User: What surface of this bacterial DRBM domain-containing protein does the antibody Fv cover?

Target: MNTLSYLQFFEGLAEKMQGSFSTERVSSKLVHPGDDGVQYTYRCWFEDNDISVVGQGQSRKEALHSLYRKLHKFS

Starting binder: VH: QVQLVQSGAEVKKPGSSVKVSCKTSGGTSTDYSINWVRQAPGQGPEWMGRVKLDSGSANYAQKFQGRITITADKSTSTAYMELSSLTSEDTAIYYCARVQKPEHNRYFAYWGQGTLVTVSS VL: QSVLTQPPSASGTPGQRVTISCSGSSSDVDFVNINWYQHLPGTAPKLLMSSGDVRASGVPARFSGSKSGTSASLAISGLRSEDEADYYCASWGNLDNPFVFGGGTKLTVL

Predicted structure:
Amino acid sequence: MNTLSYLQFFEGLAEKMQGSFSTERVSSKLVHPGDDGVQYTYRCWFEDNDISVVGQGQSRKEALHSLYRKLHKFS
Amino acid sequence: QVQLVQSGAEVKKPGSSVKVSCKTSGGTSTDYSINWVRQAPGQGPEWMGRVKLDSGSANYAQKFQGRITITADKSTSTAYMELSSLTSEDTAIYYCARVQKPEHNRYFAYWGQGTLVTVSS
Amino acid sequence: QSVLTQPPSASGTPGQRVTISCSGSSSDVDFVNINWYQHLPGTAPKLLMSSGDVRASGVPARFSGSKSGTSASLAISGLRSEDEADYYCASWGNLDNPFVFGGGTKLTVL
């Protein structure tokens, strides 16, 4: 499933349930001393007044997939 | 000063239904849901479902689909949870609860006093 | 299916430090927003910790929490007899069951 399809699914579900969908990138700490890279955790959220469901991963697509696995049974 | 007051304890036979009420008072908003959580002896709490007070829209845990109905009466600020086809495994304390929603979190901040439902043959 | 696993019991003597663990065995559960509830007999559950490490209003500082990617921990230092209770972790599952509770840990104070 591609990124556009995930976004269409989450935005459609948010409209149907009167909720919201959002994304973020967190953490910039180096994972290992001596590494040149910065590690990021990608999160996306589906929320309404009672429910807060998160997907996360090492890339945006992984985070979207993680959230989709939790929500797709309800579309 | 949100308060949730539930109906009294009930004793039921297997195969019957139970309907528990939850009246809310206090606070200044009706834009919230009433959630139902039960706890059987020796077990952790278990979310059953919720109803949005304003719209009457409800969502149910998959485990209870087909035998639970949660409704709301906005004019009396009261929610009702009905569970059918009762078995002894449904013996539990049933709570209504309201969520507090800080950013990216949700937790049950306000609880009713609980309603003991005993299912015995 | 989301499962949060806690030890069924824990114990300590007054003044000691006790730690209660909570771990998830499913990719559907994460510990971004892990909450802890205290359940005293005859009362409704009470929020103790939110987001793993934020104490609820009125909760003594001797309660603390921590979390990692697959687990969370509640610690009680300076253990007191009134801490004898059941403790539950809670997090997010999926839309079928968005509130997931652990099985609970019965804390006994000797």

Model: It covers an acidic loop, the neighboring strands and an adjoining helical patch. The heavy chain meets the loop around Asp48, Asn49 and Asp50, while the light chain reaches Trp45 on a strand and Leu71 and Phe74 on a helix. Binder residues carry H: or L:, target residues have no prefix, and numbering runs sequentially along each chain. Every structure, and every gain, loss or tie, is a computed estimate rather than a measurement. Each candidate is compared with the baseline, the best design so far.

User: Would H:Asn105 to Gly with L:Asp28 to Glu hurt binding?

Model: No, likely no real effect, so the baseline stays. H:Asn105 only grazes Glu47 and Ser52, whereas glycine hydrogen-bonds to both through its backbone. H:Arg106 gains a salt bridge to Glu47, but position L:28 loses its own to Arg69, and other contacts slip. Gains and losses may cancel.

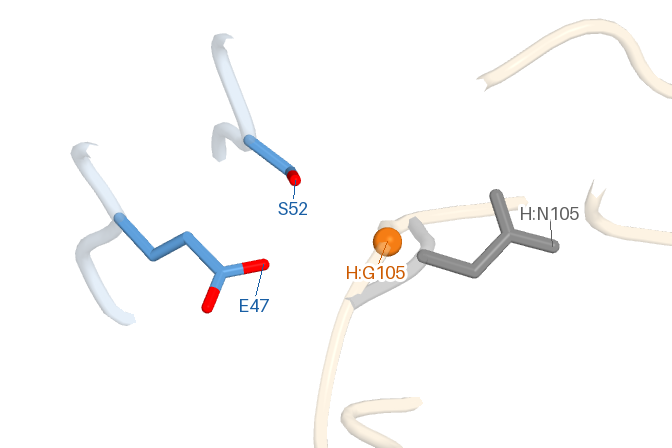
H:Asn105 to Gly beside Glu47 and Ser52, with the old side chain gray, the new orange and target residues blue. Throughout, dashed lines are the polar contacts of just the one model drawn; a bond that most other predictions lack is treated as absent in the text.

User: Is H:Ser33 to Thr with L:Phe99 to Leu likely to make the binder stickier?

Model: No, likely less sticky, and both are dropped. In the baseline, H:Ser33 hydrogen-bonds to Asp50 and L:Phe99 brushes it. The candidate yields no reliable pose, so crowding by threonine's extra methyl is only a guess.

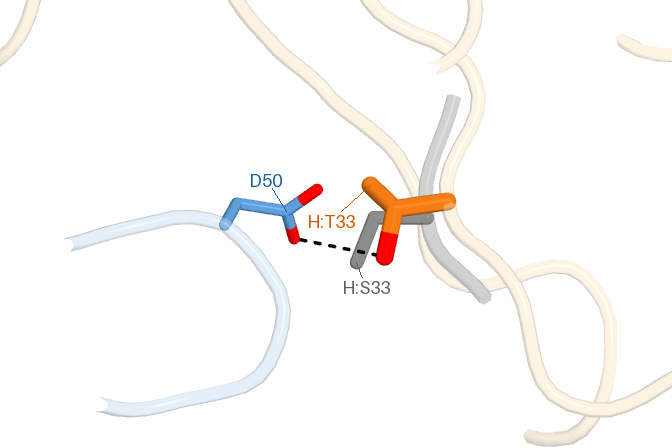
H:Ser33 to Thr near Asp50.

User: What is the net effect of H:Arg106 to Lys with L:Asp96 to Thr?

Model: No net effect is predicted, and the baseline stands. Arginine hydrogen-bonds to the backbone of Asp48 and Asn49. Lysine loses those bonds but still lies along the acidic loop, where its positive charge may suffice. L:Thr96 rests against Phe74 as aspartate does.

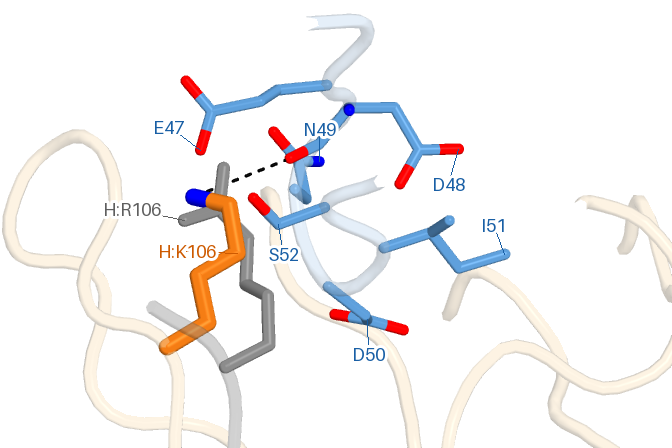
H:Arg106 to Lys beside the stretch from Glu47 to Ser52.

User: Would H:Ser33 to Lys with H:His104 to Val leave it binding any differently?

Model: Yes, far more weakly by prediction, so neither stays. The pair removes the serine that bonds to Asp50 and the histidine that lies against Trp45 and bonds to Glu47. Lysine may be too long, and valine's side chain cannot hydrogen-bond, but no trustworthy pose emerges to test either idea.

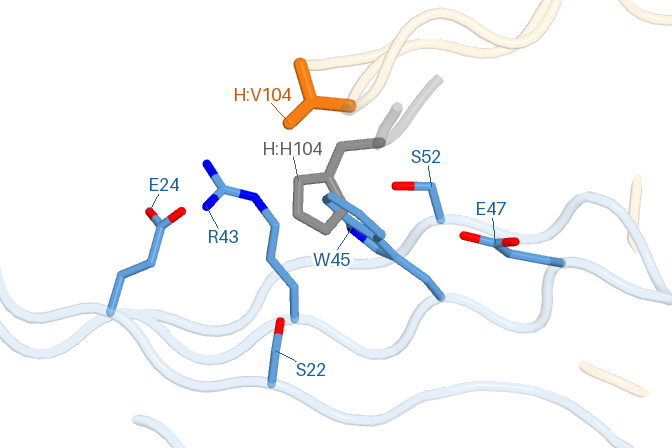
H:His104 to Val near Arg43, Trp45, Glu47 and Ser52.

User: Will H:Asp31 to Asn with L:Leu95 to Ile let it engage more strongly?

Model: Yes, more strongly in the model, and both enter the baseline. H:Asn31 still bonds to Asn49, now through backbone, and sheds a negative charge beside an acidic loop, which plausibly helps. L:Ile95 keeps Leu71 and Phe74 while trading Met17 for Lys73, and L:Asn33 settles against Trp45. Neither substitution can take sole credit.

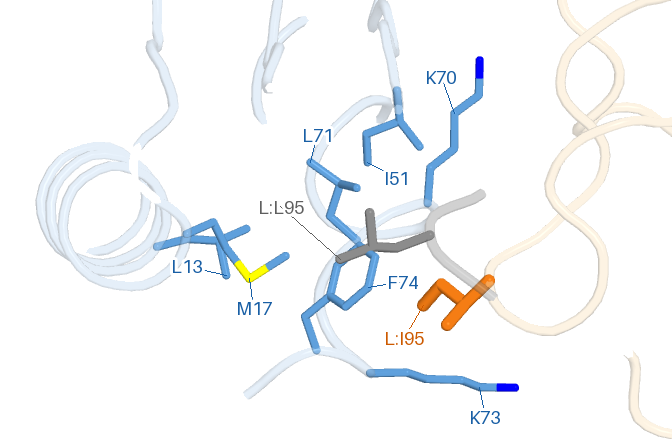
L:Leu95 to Ile among Met17, Leu71, Lys73 and Phe74.

User: Would H:Leu53 to Ile with L:Asp28 to Glu hurt?

Model: No, it should help, actually, and both are carried forward. Position H:53 makes no lasting contact either way. L:Glu28 replaces the Arg69 salt bridge with a backbone hydrogen bond to Lys70, while H:Lys52 gains a salt bridge to Asp50. The earlier candidate containing L:Glu28 only ties, so the benefit may depend on context or come indirectly from H:Ile53.

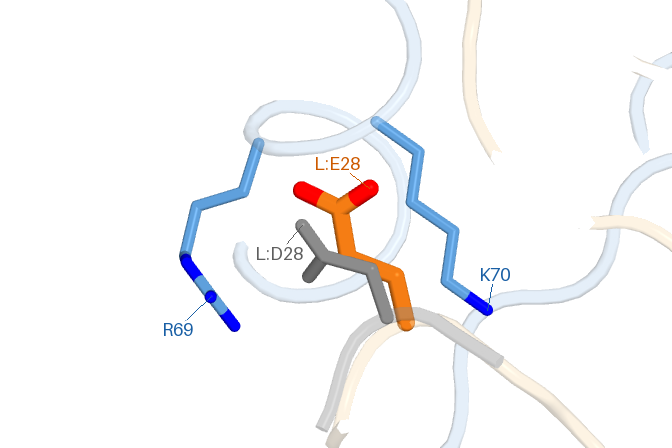
L:Asp28 to Glu beside Arg69 and Lys70.

User: Is H:Arg50 to Asn with H:Asn105 to Asp likely to make it stickier?

Model: No, likely far less sticky, so the baseline holds. H:Arg50 forms a salt bridge with the target's Asp50, which the short, neutral asparagine scarcely reaches. H:Asp105 keeps the backbone bond to Ser52 but adds negative charge near the acidic loop. Both changes probably worsen the charge match.

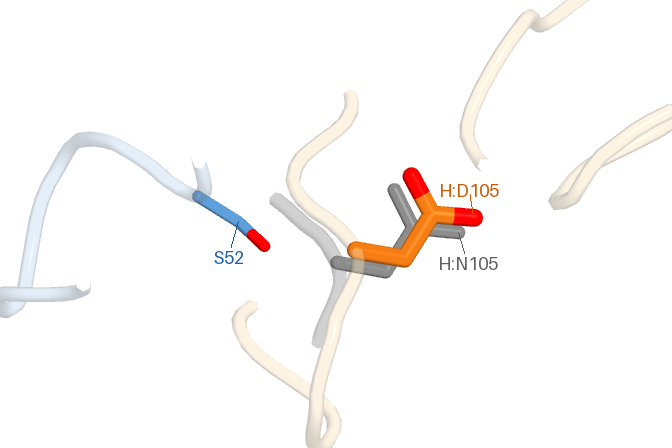
H:Asn105 to Asp beside Ser52.

User: What is the net effect of H:Arg50 to Gly with L:Phe99 to Ile?

Model: A large predicted loss, and neither is kept. Glycine gives up the Asp50 salt bridge, L:Ile99 loses phenylalanine's faint touch there, and light-chain contacts with Lys70 and Val53 disappear. Both replacements of H:Arg50 fare badly, suggesting that its charge and reach matter, though neither comes alone.

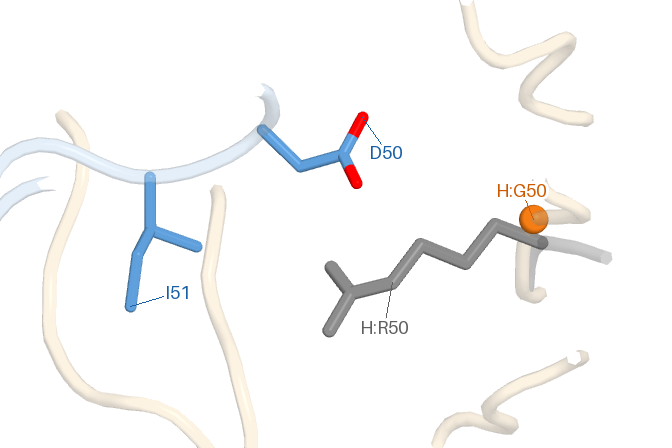
H:Arg50 to Gly near Asp50 and Ile51.

User: Would L:Val29 to Glu with L:Trp92 to Asn leave it binding any differently?

Model: Yes, it is expected to bind more strongly, and this becomes the baseline. L:Val29 has no stable contact, whereas glutamate forms a salt bridge with Lys70 and hydrogen-bonds to Ser66 and the Gln56 backbone. The smaller L:Asn92 leaves Ile51 and Val53 for Ser52.

The pose also shifts. H:Asn35 bonds to Asp50 and H:Arg50 gains Asp48 and Ile51, while H:Lys52 lets go of Asp50 and H:His104 and H:Asn105 lose backbone bonds. The new polar anchor and the reseating may both contribute.

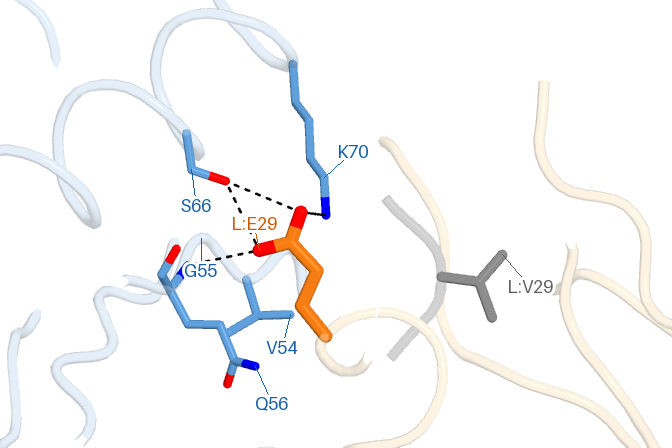
L:Val29 to Glu near Gln56, Ser66 and Lys70, with the old binder laid onto the new pose.

User: Will H:Lys52 to Arg with L:Glu28 to Asp let it engage more strongly?

Model: No, about as strongly in the prediction, so nothing changes. Arginine reproduces lysine's salt bridge to Asp48 and bond to the Met17 backbone. L:Asp28 turns a glancing contact with Gln56 into a hydrogen bond, but L:Asn33 leaves Trp45.

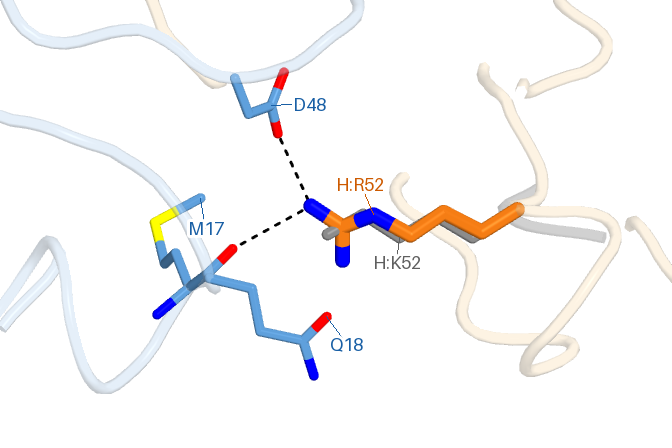
H:Lys52 to Arg near Met17, Gln18 and Asp48.

User: Would H:Lys52 to Arg with H:Ser57 to Ala hurt?

Model: No, likely no real effect, and the baseline remains. Arginine again keeps lysine's partners, while neither residue at H:57 holds on to the target. Either long, positive side chain seems to suit H:52.

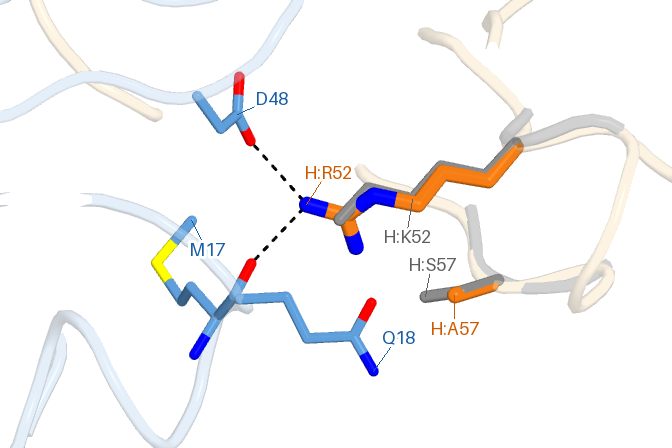
H:Lys52 to Arg and H:Ser57 to Ala, with Met17, Gln18 and Asp48.

User: Is L:Glu28 to Leu with L:Ile95 to Leu likely to make it stickier?

Model: No, likely unchanged, so neither is adopted. Position L:28 merely skims Gln56 either way. L:Leu95 fills the same hydrophobic patch as isoleucine, formed by Met17, Phe46, Ile51, Leu71 and Phe74, and adds Val53. In this pose the patch appears to accept either shape.

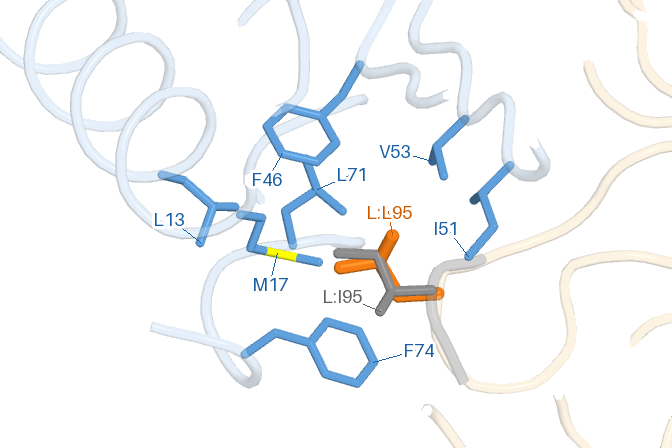
L:Ile95 to Leu among Met17, Phe46, Ile51, Val53, Leu71 and Phe74.

User: What is the net effect of H:Arg106 to Phe with L:Glu28 to Tyr?

Model: A net loss in computed binding, and the baseline stays. Phenylalanine still lies against the loop but cannot supply arginine's salt bridge to Glu47 or its bonds to the Asp48 and Asn49 backbone. L:Tyr28 hardly meets Gln56, and L:Glu29 loses hold of that residue. Since lysine is tolerated at H:106 earlier, lost charge is a plausible cause.

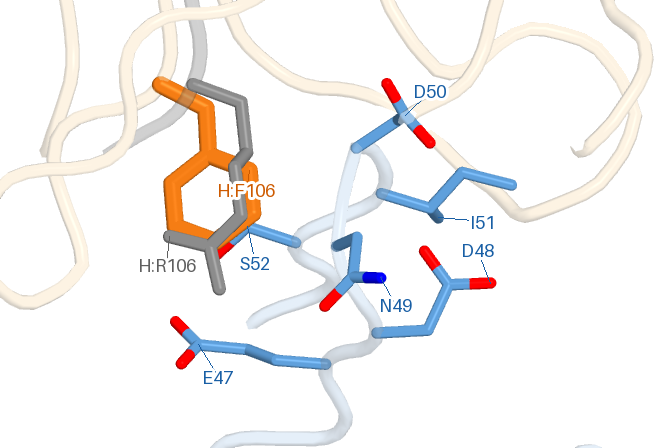
H:Arg106 to Phe beside the stretch from Glu47 to Ser52.

User: Would H:Lys101 to Arg with H:Asn105 to Asp leave it binding any differently?

Model: Yes, far more weakly in the model, so both are discarded. Arginine preserves lysine's contacts with Asn49. H:Asp105 loses asparagine's light touch on Glu47 and Ser52, and L:Asn94 releases Lys70 and Phe74. Both candidates with H:Asp105 drop sharply while the one with glycine ties, so repulsion from Glu47 is a reasonable, unproven explanation.

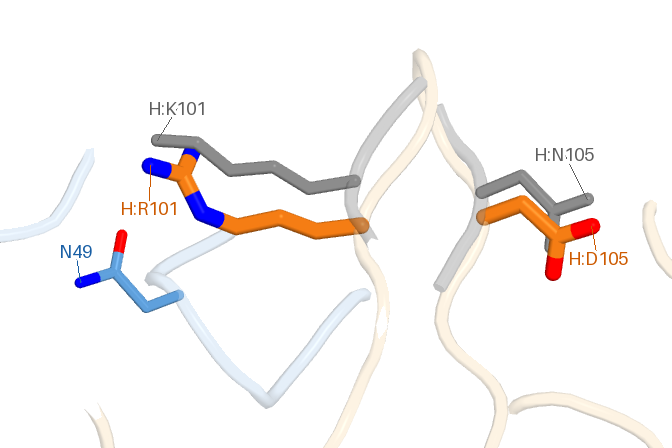
H:Lys101 to Arg and H:Asn105 to Asp, with Asn49.

User: Will H:Val99 to Tyr with L:Asn33 to Tyr let it engage more strongly?

Model: No, the prediction is much weaker binding, and neither is retained. H:Tyr99 sits against Asp50 as valine does, and L:Tyr33 adds a hydrogen bond to Trp45 and contact with Val54. Yet H:Asn35 loses Asp50, H:Arg50 loses Ile51 and H:Lys52 loses Met17. The bulky rings may pry established contacts apart.

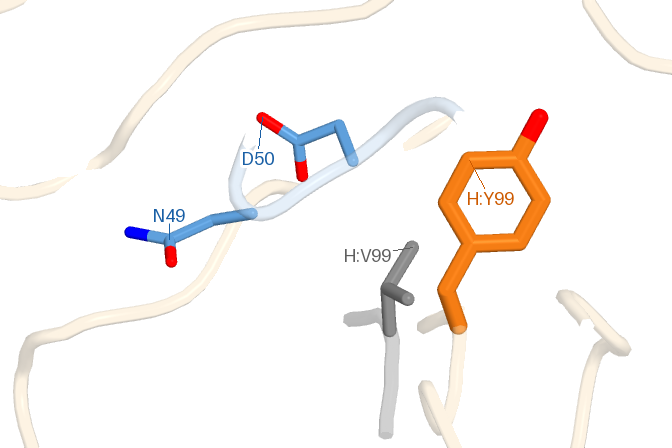
H:Val99 to Tyr beside Asn49 and Asp50.

User: Which design comes out best, and what does this target want?

Model: The best carries H:Asp31 to Asn, H:Leu53 to Ile, L:Asp28 to Glu, L:Val29 to Glu, L:Trp92 to Asn and L:Leu95 to Ile. It is predicted to bind far better than the start, with a confidently modelled interface.

Its sequence is: VH: QVQLVQSGAEVKKPGSSVKVSCKTSGGTSTNYSINWVRQAPGQGPEWMGRVKIDSGSANYAQKFQGRITITADKSTSTAYMELSSLTSEDTAIYYCARVQKPEHNRYFAYWGQGTLVTVSS VL: QSVLTQPPSASGTPGQRVTISCSGSSSEEDFVNINWYQHLPGTAPKLLMSSGDVRASGVPARFSGSKSGTSASLAISGLRSEDEADYYCASNGNIDNPFVFGGGTKLTVL

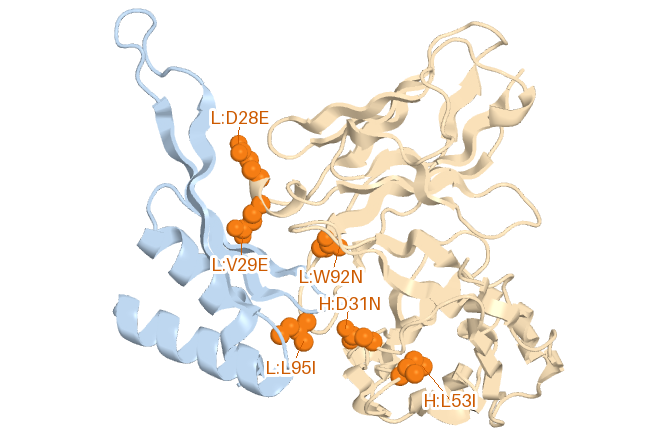
The final complex, with the target pale blue, the binder pale orange and side chains that differ from the start as orange spheres.

Model: The predictions favor positive and neutral polar side chains around the acidic stretch from Glu47 to Asp50. That means arginine at H:50, lysine or arginine at H:52 and H:106, and hydrogen bonds from H:Asn31, H:Ser33, H:Asn35, H:Lys101 and H:His104. On the light chain, they favor glutamate at L:29 facing Lys70, alongside the compact L:Asn92, and isoleucine or leucine at L:95 in the hydrophobic patch around Leu71 and Phe74. Position L:28 appears more forgiving.

Because the substitutions come in pairs, the cautions are inferences. The predictions argue against removing the charge at H:50 or H:106, placing aspartate at H:105, enlarging H:Ser33, and putting tyrosines at H:99 and L:33 together.